User: The target is a phytoene/squalene synthetase from Diptera, possibly a single domain of it.

Target sequence: MRLKFWEEAVDKIFSSKDVPIPEHPIAIELKNTTKECSLSKMYFHRLVKARRRFGNVSFLTVKELEDYAEQTNSSVYYLLLEAAGVKNIHADHAVSHLGKAQGISNIIRSLPYQRRNAIIPIPQETLLKHGVSQERIYRDQEKDKGVENCVFEIATIAHQHLAKARSLRDKIPQDCLQILLPAVAIDRYLERLRRANFHPSAKSVQKRDALLPLVLKWNRMRSKF

Starting nanobody: QVQLVESGGGSVQAGGSLRLSCAASGSIFSDYSMGWYRQAPGKQRELVAAIAPSGTPIYADFVKGRFTISRDNAKNTVYLQMNSLKPEDTAVYYCKAQPPATAAGPEQYSYWGQGTQVTVSS

Structure prediction before any mutation:
């Protein structure tokens, strides 16, 4: 019900016709924003649609994982670029990759909190490649070499997307560099994960990054990400 | 709503071949990942092979090139060609239809068939 409400609300908010919108604070603010900014309805539908999953997310291939990450995470960054008035193909490519890196990192971060009977969000092709069954992950045998190799593989993919986003730094307008600052947080997470031998349940990985606010401020002052 | 009907199971001597078929009715088949799972008595259900909408297949390691999965989107059917069958391949084989991870609403549901028995005798 709540998700269907937002699907219909998004259509009404972006309608060229003067139709009534729901009397919800968020819907009203979004309609007002569409009057001031050229925002794409498609990205909002992607975000709403991605939230309709009733159970766990399931992937057959790495491609499916990457597509999911783009639709759920890159769409937020595309909206931020639109709100900032940035129309630049290199910025679009950078946030596409940033969103993929963020989404895959979030999947890794979620692994310690999976319920016993939940579907593991690691792609089935990755699990098969490393001889891992879902039962092995549920039983907290995270030091199993197969499990480490699965996490290493998808963390490598996240890192590759992050590196690609960062490689575009010099081609991106100055006024959107702050939108890409989350790259710093992702990089620090992936490094902690690497140091913990790709065990996302390790305390060093789960701990709050106490220095992150300072590091973010410093990179913002340098116009870097 | 999607309904899956498996066929092609039966008994065969070791070294023999069988071809399983899974016909899907109803919804959009072409966007689904299709897969074959098996369950032997007293064991957990395990993936045998799956095929993405793109046609990209994946196989369990125990397949070792003996099985081939394919799909015919025009017929809404997925096939599992099983060659060089071994007694340890004896199980109930299930077809699964899985929507894209980005699917929403009624389109999110995975569907299972009823299963077909495969028996490989020594």
């Amino acid at each position: 019900m709540r998700l269907k409400f937002w699907e219909e609300a998004v259509d009404k908010i972006f309608s060229s016709k003067d139709v009534p919108i729901p009397e919800h604070p968020i819907a009203i603010e979004l309609k007002n924003t569409t009057k001031e900014c050229s925002l794409s309805k498609m990205y909002f539908h992607r975000l709403v649609k991605a939230r309709r999953r009733f159970g766990n997310v399931s992937f057959l291939t790495v491609k499916e994982l990457e597509d999911y990450a783009e639709q759920t995470n890159s769409s937020v960054y595309y909206l931020l670029l639109e709100a900032a008035g940035v129309k630049n193909i290199h910025a679009d490519h950078a946030v596409s990759h940033l969103g993929k890196a963020q989404g895959i990192s979030n999947i890794i971060r979620s692994l310690p909190y999976q319920r016993r009977n939940a579907i593991i969000p690691i792609p089935q092709e990755t699990l098969l490649k490393h001889g891992v069954s879902q039962e092995r992950i549920y039983r907290d045998q995270e030091k199993d070499k197969g499990v480490e190799n699965c996490v290493f593989e998808i963390a490598t993919i996240a890192h590759q997307h992050l590196a690609k986003a960062r490689s575009l730094r010099d081609k991106i307008p100055q006024d959107c560099l702050q939108i890409l600052l989350p790259a710093v947080a992702i990089d620090r997470y992936l490094e902690r994960l690497r140091r913990a031998n790709f065990h996302p349940s390790a305390k060093s990985v789960q701990k709050r990054d106490a220095l992150l606010p300072l590091v973010l401020k410093w990179n913002r002052m340098r116009s870097k990400f | 709503q999607v309904q899956l009907v498996e066929s092609g199971g039966g008994s065969v001597q070791a070294g023999g071949s069988l071809r399983l078929s899974c016909a899907a009715s109803g919804s959009i088949f072409s966007d689904y990942s299709m897969g074959w799972y098996r369950q032997a008595p007293g064991k957990q259900r395990e993936l045998v092979a799956a095929i993405a909408p793109s046609g990209t297949p994946i196989y369990a390691d125990f397949v070792k090139g003996r099985f081939t999965i394919s799909r015919d989107n025009a017929k809404n059917t997925v096939y599992l060609q099983m060659n060089s069958l071994k007694p340890e391949d004896t199980a109930v084989y299930y077809c699964k239809a899985q929507p894209p991870a980005t699917a929403a609403g009624p389109e999110q549901y995975s569907y299972w068939g009823q299963g077909t028995q495969v028996t490989v005798s020594s």

How does this design sit?

Advisor: The binder's CDR3 supplies most contacts. Its Q98 hydrogen-bonds to target S58, A101 rests on target F59, and T102 lies against target Y68 and Q71. Binder A104 and Q108 meet a basic target patch of K49, R52 and R53. Elsewhere, binder S33 hydrogen-bonds to target E64, while binder L47, A50 and I58 together cover target L60 and L128.

Numbering is sequential along each chain, without an antibody scheme. All structures and outcomes here are computed predictions, not measurements.

User: What does Q98S+T102I do?

Advisor: Predicted affinity is about the same, so the starting design stays. The shorter S98 loses the hydrogen bond to target S58, while I102 keeps target Y68 and Q71 and adds K49. The loss and gain may offset each other.

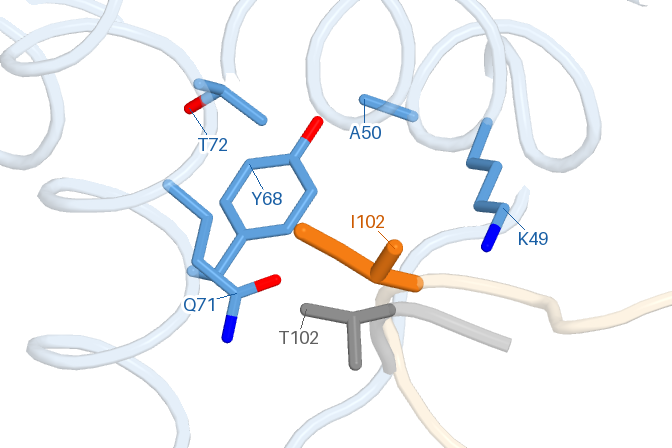
T102I near target K49, Y68 and Q71, with the old side chain gray, the new one orange and target residues blue. Dashes in these pictures mark polar contacts in a single prediction; the description keeps to bonds found in a majority of the models.

User: And S33T+G105Y?

Advisor: Computed binding goes down, and the pair is dropped. Beforehand, S33 bonds to target E64 and G105 grazes target R52. The variant cannot be placed reliably, so its contacts are unknown. Tyrosine might be too bulky for that part of the loop.

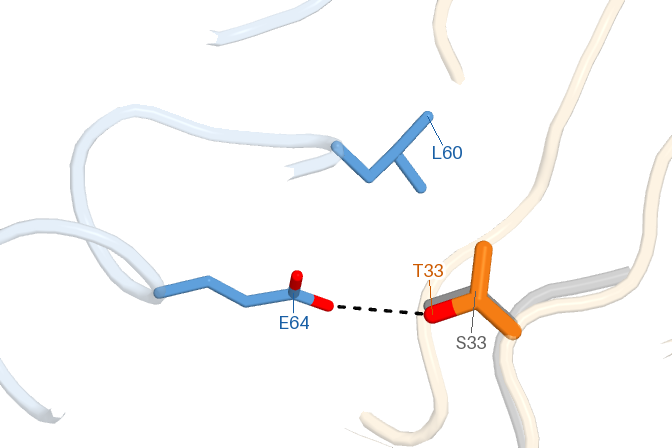
S33T beside target L60 and E64.

User: What about Q108D+Y109W?

Advisor: This variant is predicted to bind more weakly than the start. Q108 originally bonds to the backbone of target R52 and leans on R53, while binder Y109 has no lasting contact. Aspartate may lack glutamine's reach, but no dependable structure confirms that.

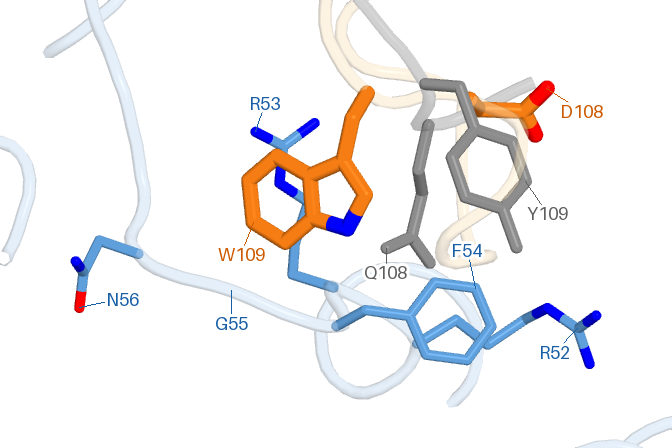
Q108D+Y109W laid onto the earlier pose, near target R52, R53 and N56.

User: How does T102N+G105Y fare?

Advisor: It is expected to reduce affinity and is discarded. With the placement uncertain, it is unclear whether N102 keeps threonine's contacts with target Y68 and Q71. G105Y, beside target R52, appears in a second losing pair, which is suggestive but does not isolate it.

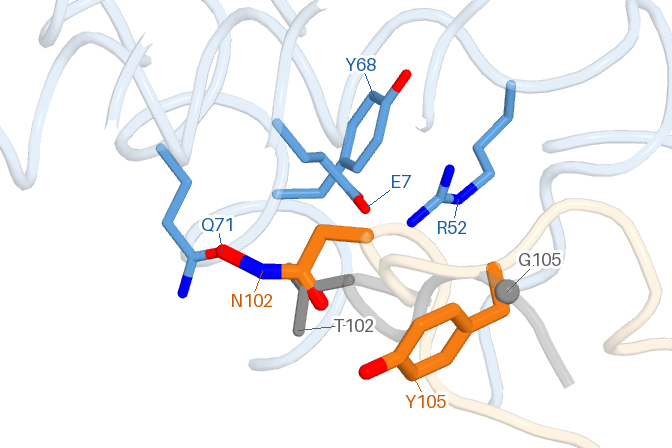
T102N+G105Y with target E7, R52, Y68 and Q71.

User: What happens with A50R+T102H?

Advisor: Predicted affinity is lower, so the start remains the best design so far. Binder A50 sits against target L60, where a long, charged arginine plausibly fits poorly, and histidine may crowd target Y68 and Q71. No trustworthy pose emerges to distinguish these explanations.

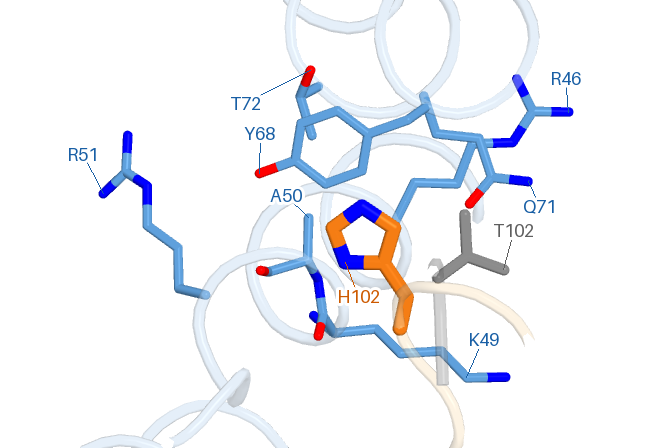
T102H overlaid on the earlier pose, among target K49, Y68 and Q71.

User: And P99L alone?

Advisor: It is predicted to bind more tightly and becomes the best design so far. Proline makes no stable contact, whereas the L99 backbone hydrogen-bonds to target R53. The binder's A101 backbone gains a bond to target E64, Y109 bonds to the backbone of target R52, and T102 reaches target D67. The hydrogen bonds from binder S33 and Q98 disappear. Removing proline's ring probably lets the loop settle differently.

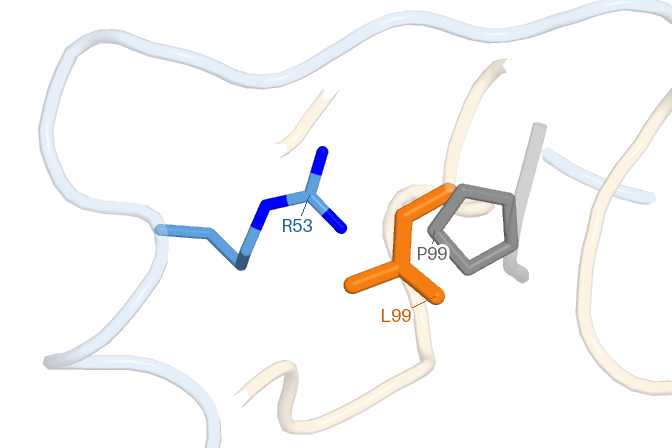
P99L next to target R53.

User: What does I58W+Y109F do on that background?

Advisor: Computed binding falls sharply, and neither substitution is kept. I58 nestles among target L60, Q124, E125 and L128, where tryptophan may be too large. Phenylalanine lacks the hydroxyl that likely links Y109 to target R52. Both explanations are tentative, since the variant has no clear placement.

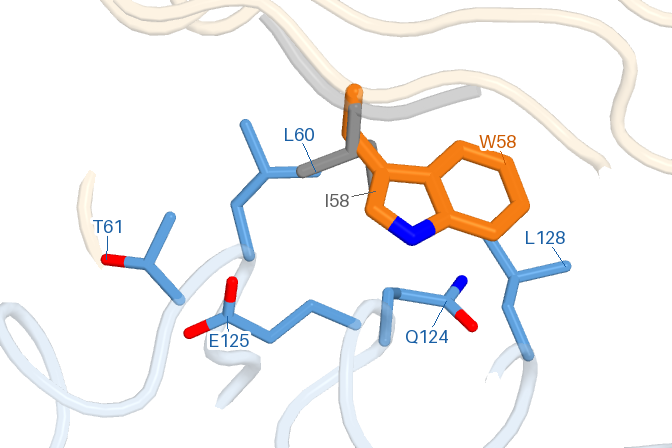
I58W laid onto the earlier pose, among target L60, Q124, E125 and L128.

User: How about A103I+P106S?

Advisor: The pair is predicted to be very harmful and is left behind. A103 only brushes target R53, binder P106 has no steady partner, and the new arrangement is uncertain. The contacts do not explain this result.

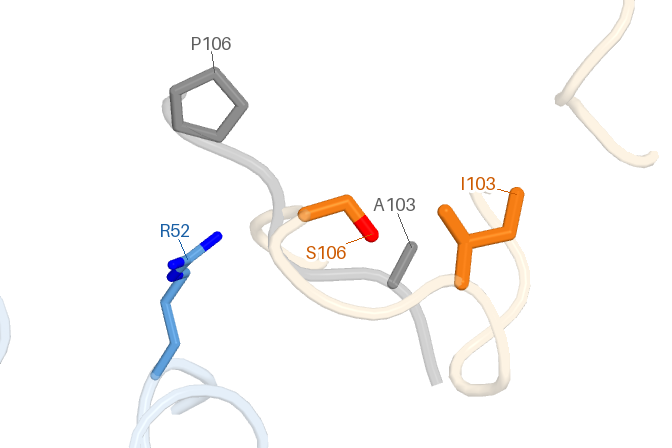
A103I+P106S near target R52.

User: And A103Q+A104D?

Advisor: This pair is expected to enhance affinity and is carried forward with P99L. The Q103 backbone now hydrogen-bonds to target R53. D104 keeps alanine's contact with target K49 and adds a salt bridge to R52, although it lies near the similarly charged target E7. The binder's framework also gains contacts, Q44 with target E135 and L47 with target Q124. Neither substitution can take sole credit.

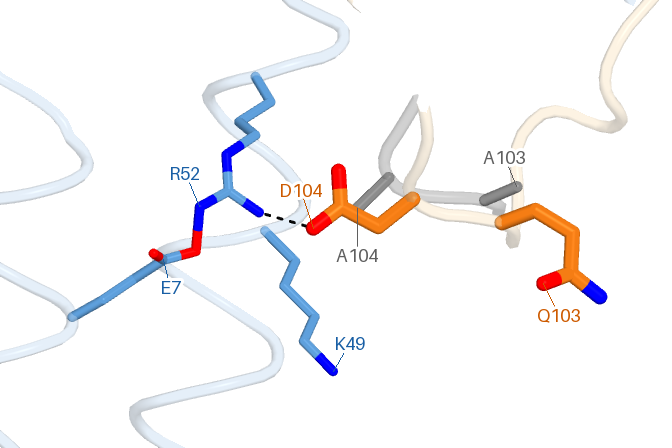
A103Q+A104D with target E7, K49 and R52.

User: What comes of T102Y+Y109E?

Advisor: Predicted affinity is far lower, so the best design so far stands. There, T102 fits against target D67, Y68 and Q71, while Y109 lies on target R53 and N56 and bonds to R52. The variant yields no reliable pose, but added bulk at 102 or the missing ring at 109 could be responsible.

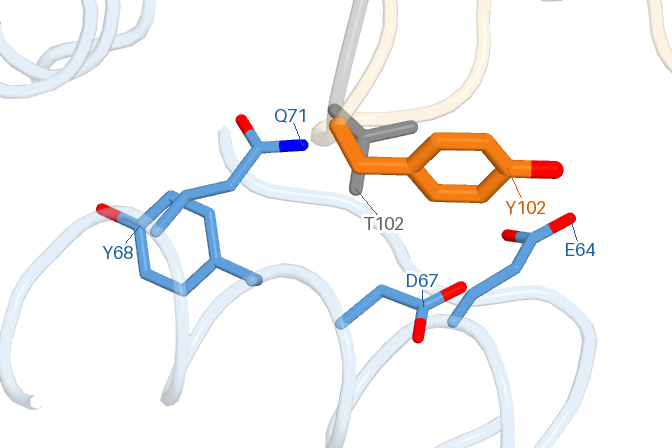
T102Y among target E64, D67, Y68 and Q71.

User: What about S33N+D104V?

Advisor: Computed binding goes up, and both substitutions stay. Where serine only skims target L60, N33 rests against it and hydrogen-bonds to target E64. V104 gives up the salt bridge but contacts target K49, R52 and R53, without placing a negative charge near E7. Lysine and arginine have hydrocarbon stems, which may explain how valine suits a basic patch. This round does not separate the two effects.

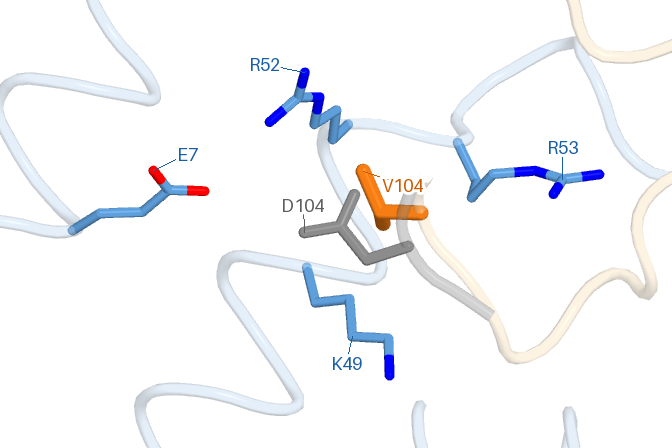
D104V beside target E7, K49, R52 and R53.

User: And L99V+Y109L?

Advisor: The variant is predicted to bind much more weakly and is rejected. Position 99 loses its backbone bond to target R53, and 109 loses target R53 and N56. The binder adopts a different pose, in which neither new residue holds a steady contact.

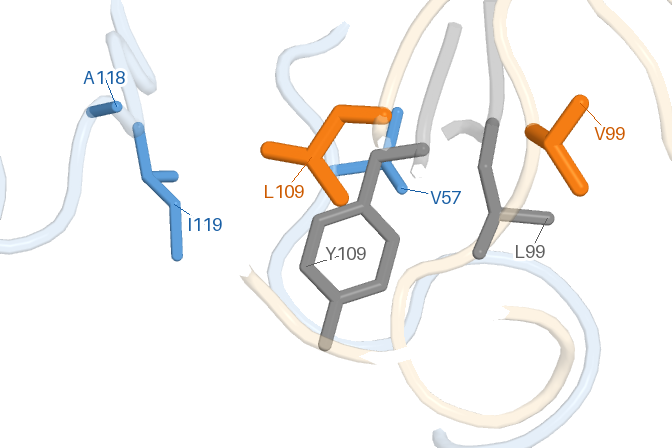
L99V+Y109L with the old binder laid onto the new pose, near target V57, A118 and I119.

User: What does N33H do?

Advisor: It is predicted to be harmful, so asparagine stays. H33 still bonds to target E64 and touches L60, and it even reaches F59. However, binder A101 trades its backbone bond with target E64 for one with S58, T102 loses its backbone bond to target Q71, and V104 leaves target R53. The larger ring seems to gain local contact at CDR3's expense.

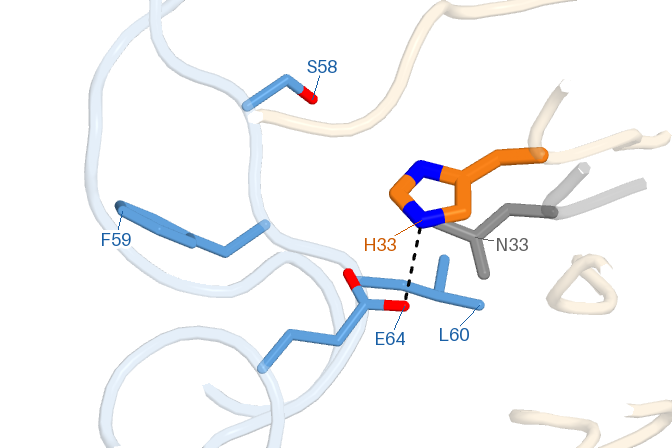
N33H among target S58, F59, L60 and E64.

User: How does V104P fare?

Advisor: Predicted affinity is lower, and valine is retained. Proline keeps only target K49, losing R52 and R53. Its constrained ring may prevent it from lying across the patch.

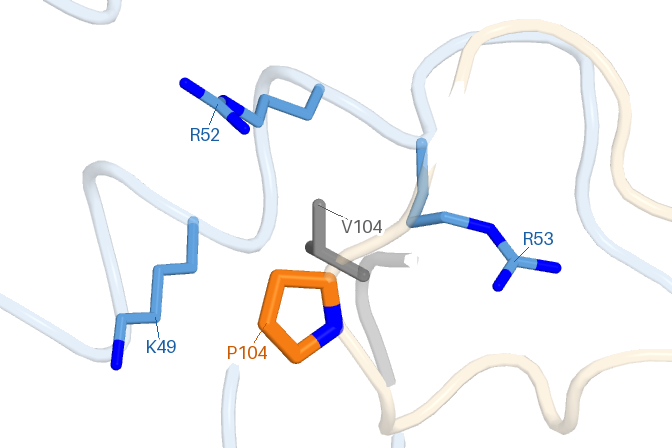
V104P with target K49, R52 and R53.

User: And G105T+P106D?

Advisor: This variant is predicted to bind more tightly and becomes the best design so far. Previously, G105 hardly meets target R52 and binder P106 has no stable contact. Now the T105 backbone hydrogen-bonds to that arginine, and D106 forms a salt bridge with it. Either or both could supply the gain.

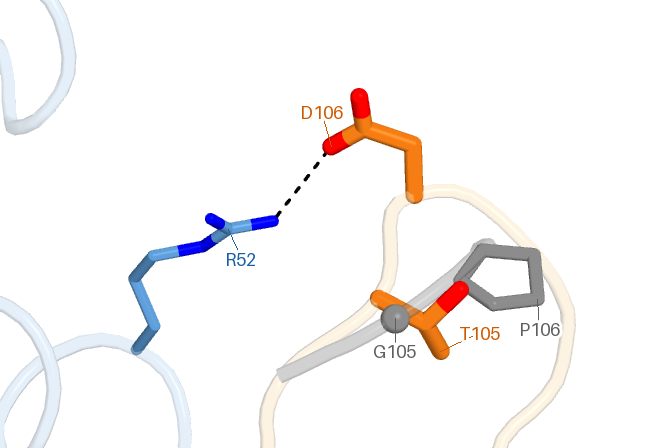
G105T+P106D beside target R52.

User: Which design is best overall?

Advisor: It carries S33N+P99L+A103Q+A104V+G105T+P106D. Its predicted affinity is far higher than the start's, with moderate confidence in the modelled interface.

Final sequence: QVQLVESGGGSVQAGGSLRLSCAASGSIFSDYNMGWYRQAPGKQRELVAAIAPSGTPIYADFVKGRFTISRDNAKNTVYLQMNSLKPEDTAVYYCKAQLPATQVTDEQYSYWGQGTQVTVSS

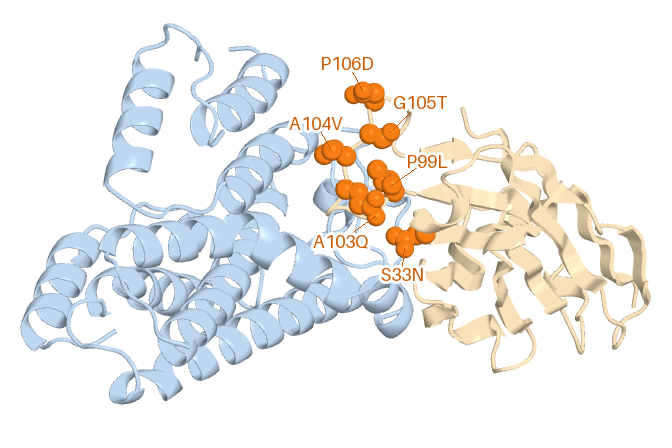
The whole final complex, with the target pale blue, the binder pale orange and side chains that differ from the start as orange spheres.

User: What does this target want from a binder?

Advisor: The predictions favor a CDR3 whose backbone hydrogen-bonds to target R52, R53, E64 and Q71, apparently helped by leucine replacing proline at binder 99. They favor binder V104 across the basic patch, an acidic D106 facing target R52, and a compact amide, N33, between target L60 and E64. Binder L47, A50 and I58 provide hydrophobic cover for target L60 and L128.

On the binder, they argue most directly against H33 and P104. Other cautions rest on paired substitutions and are less certain: keep Y109, keep threonine or perhaps isoleucine at 102, and avoid large side chains at 50, 58 and 105.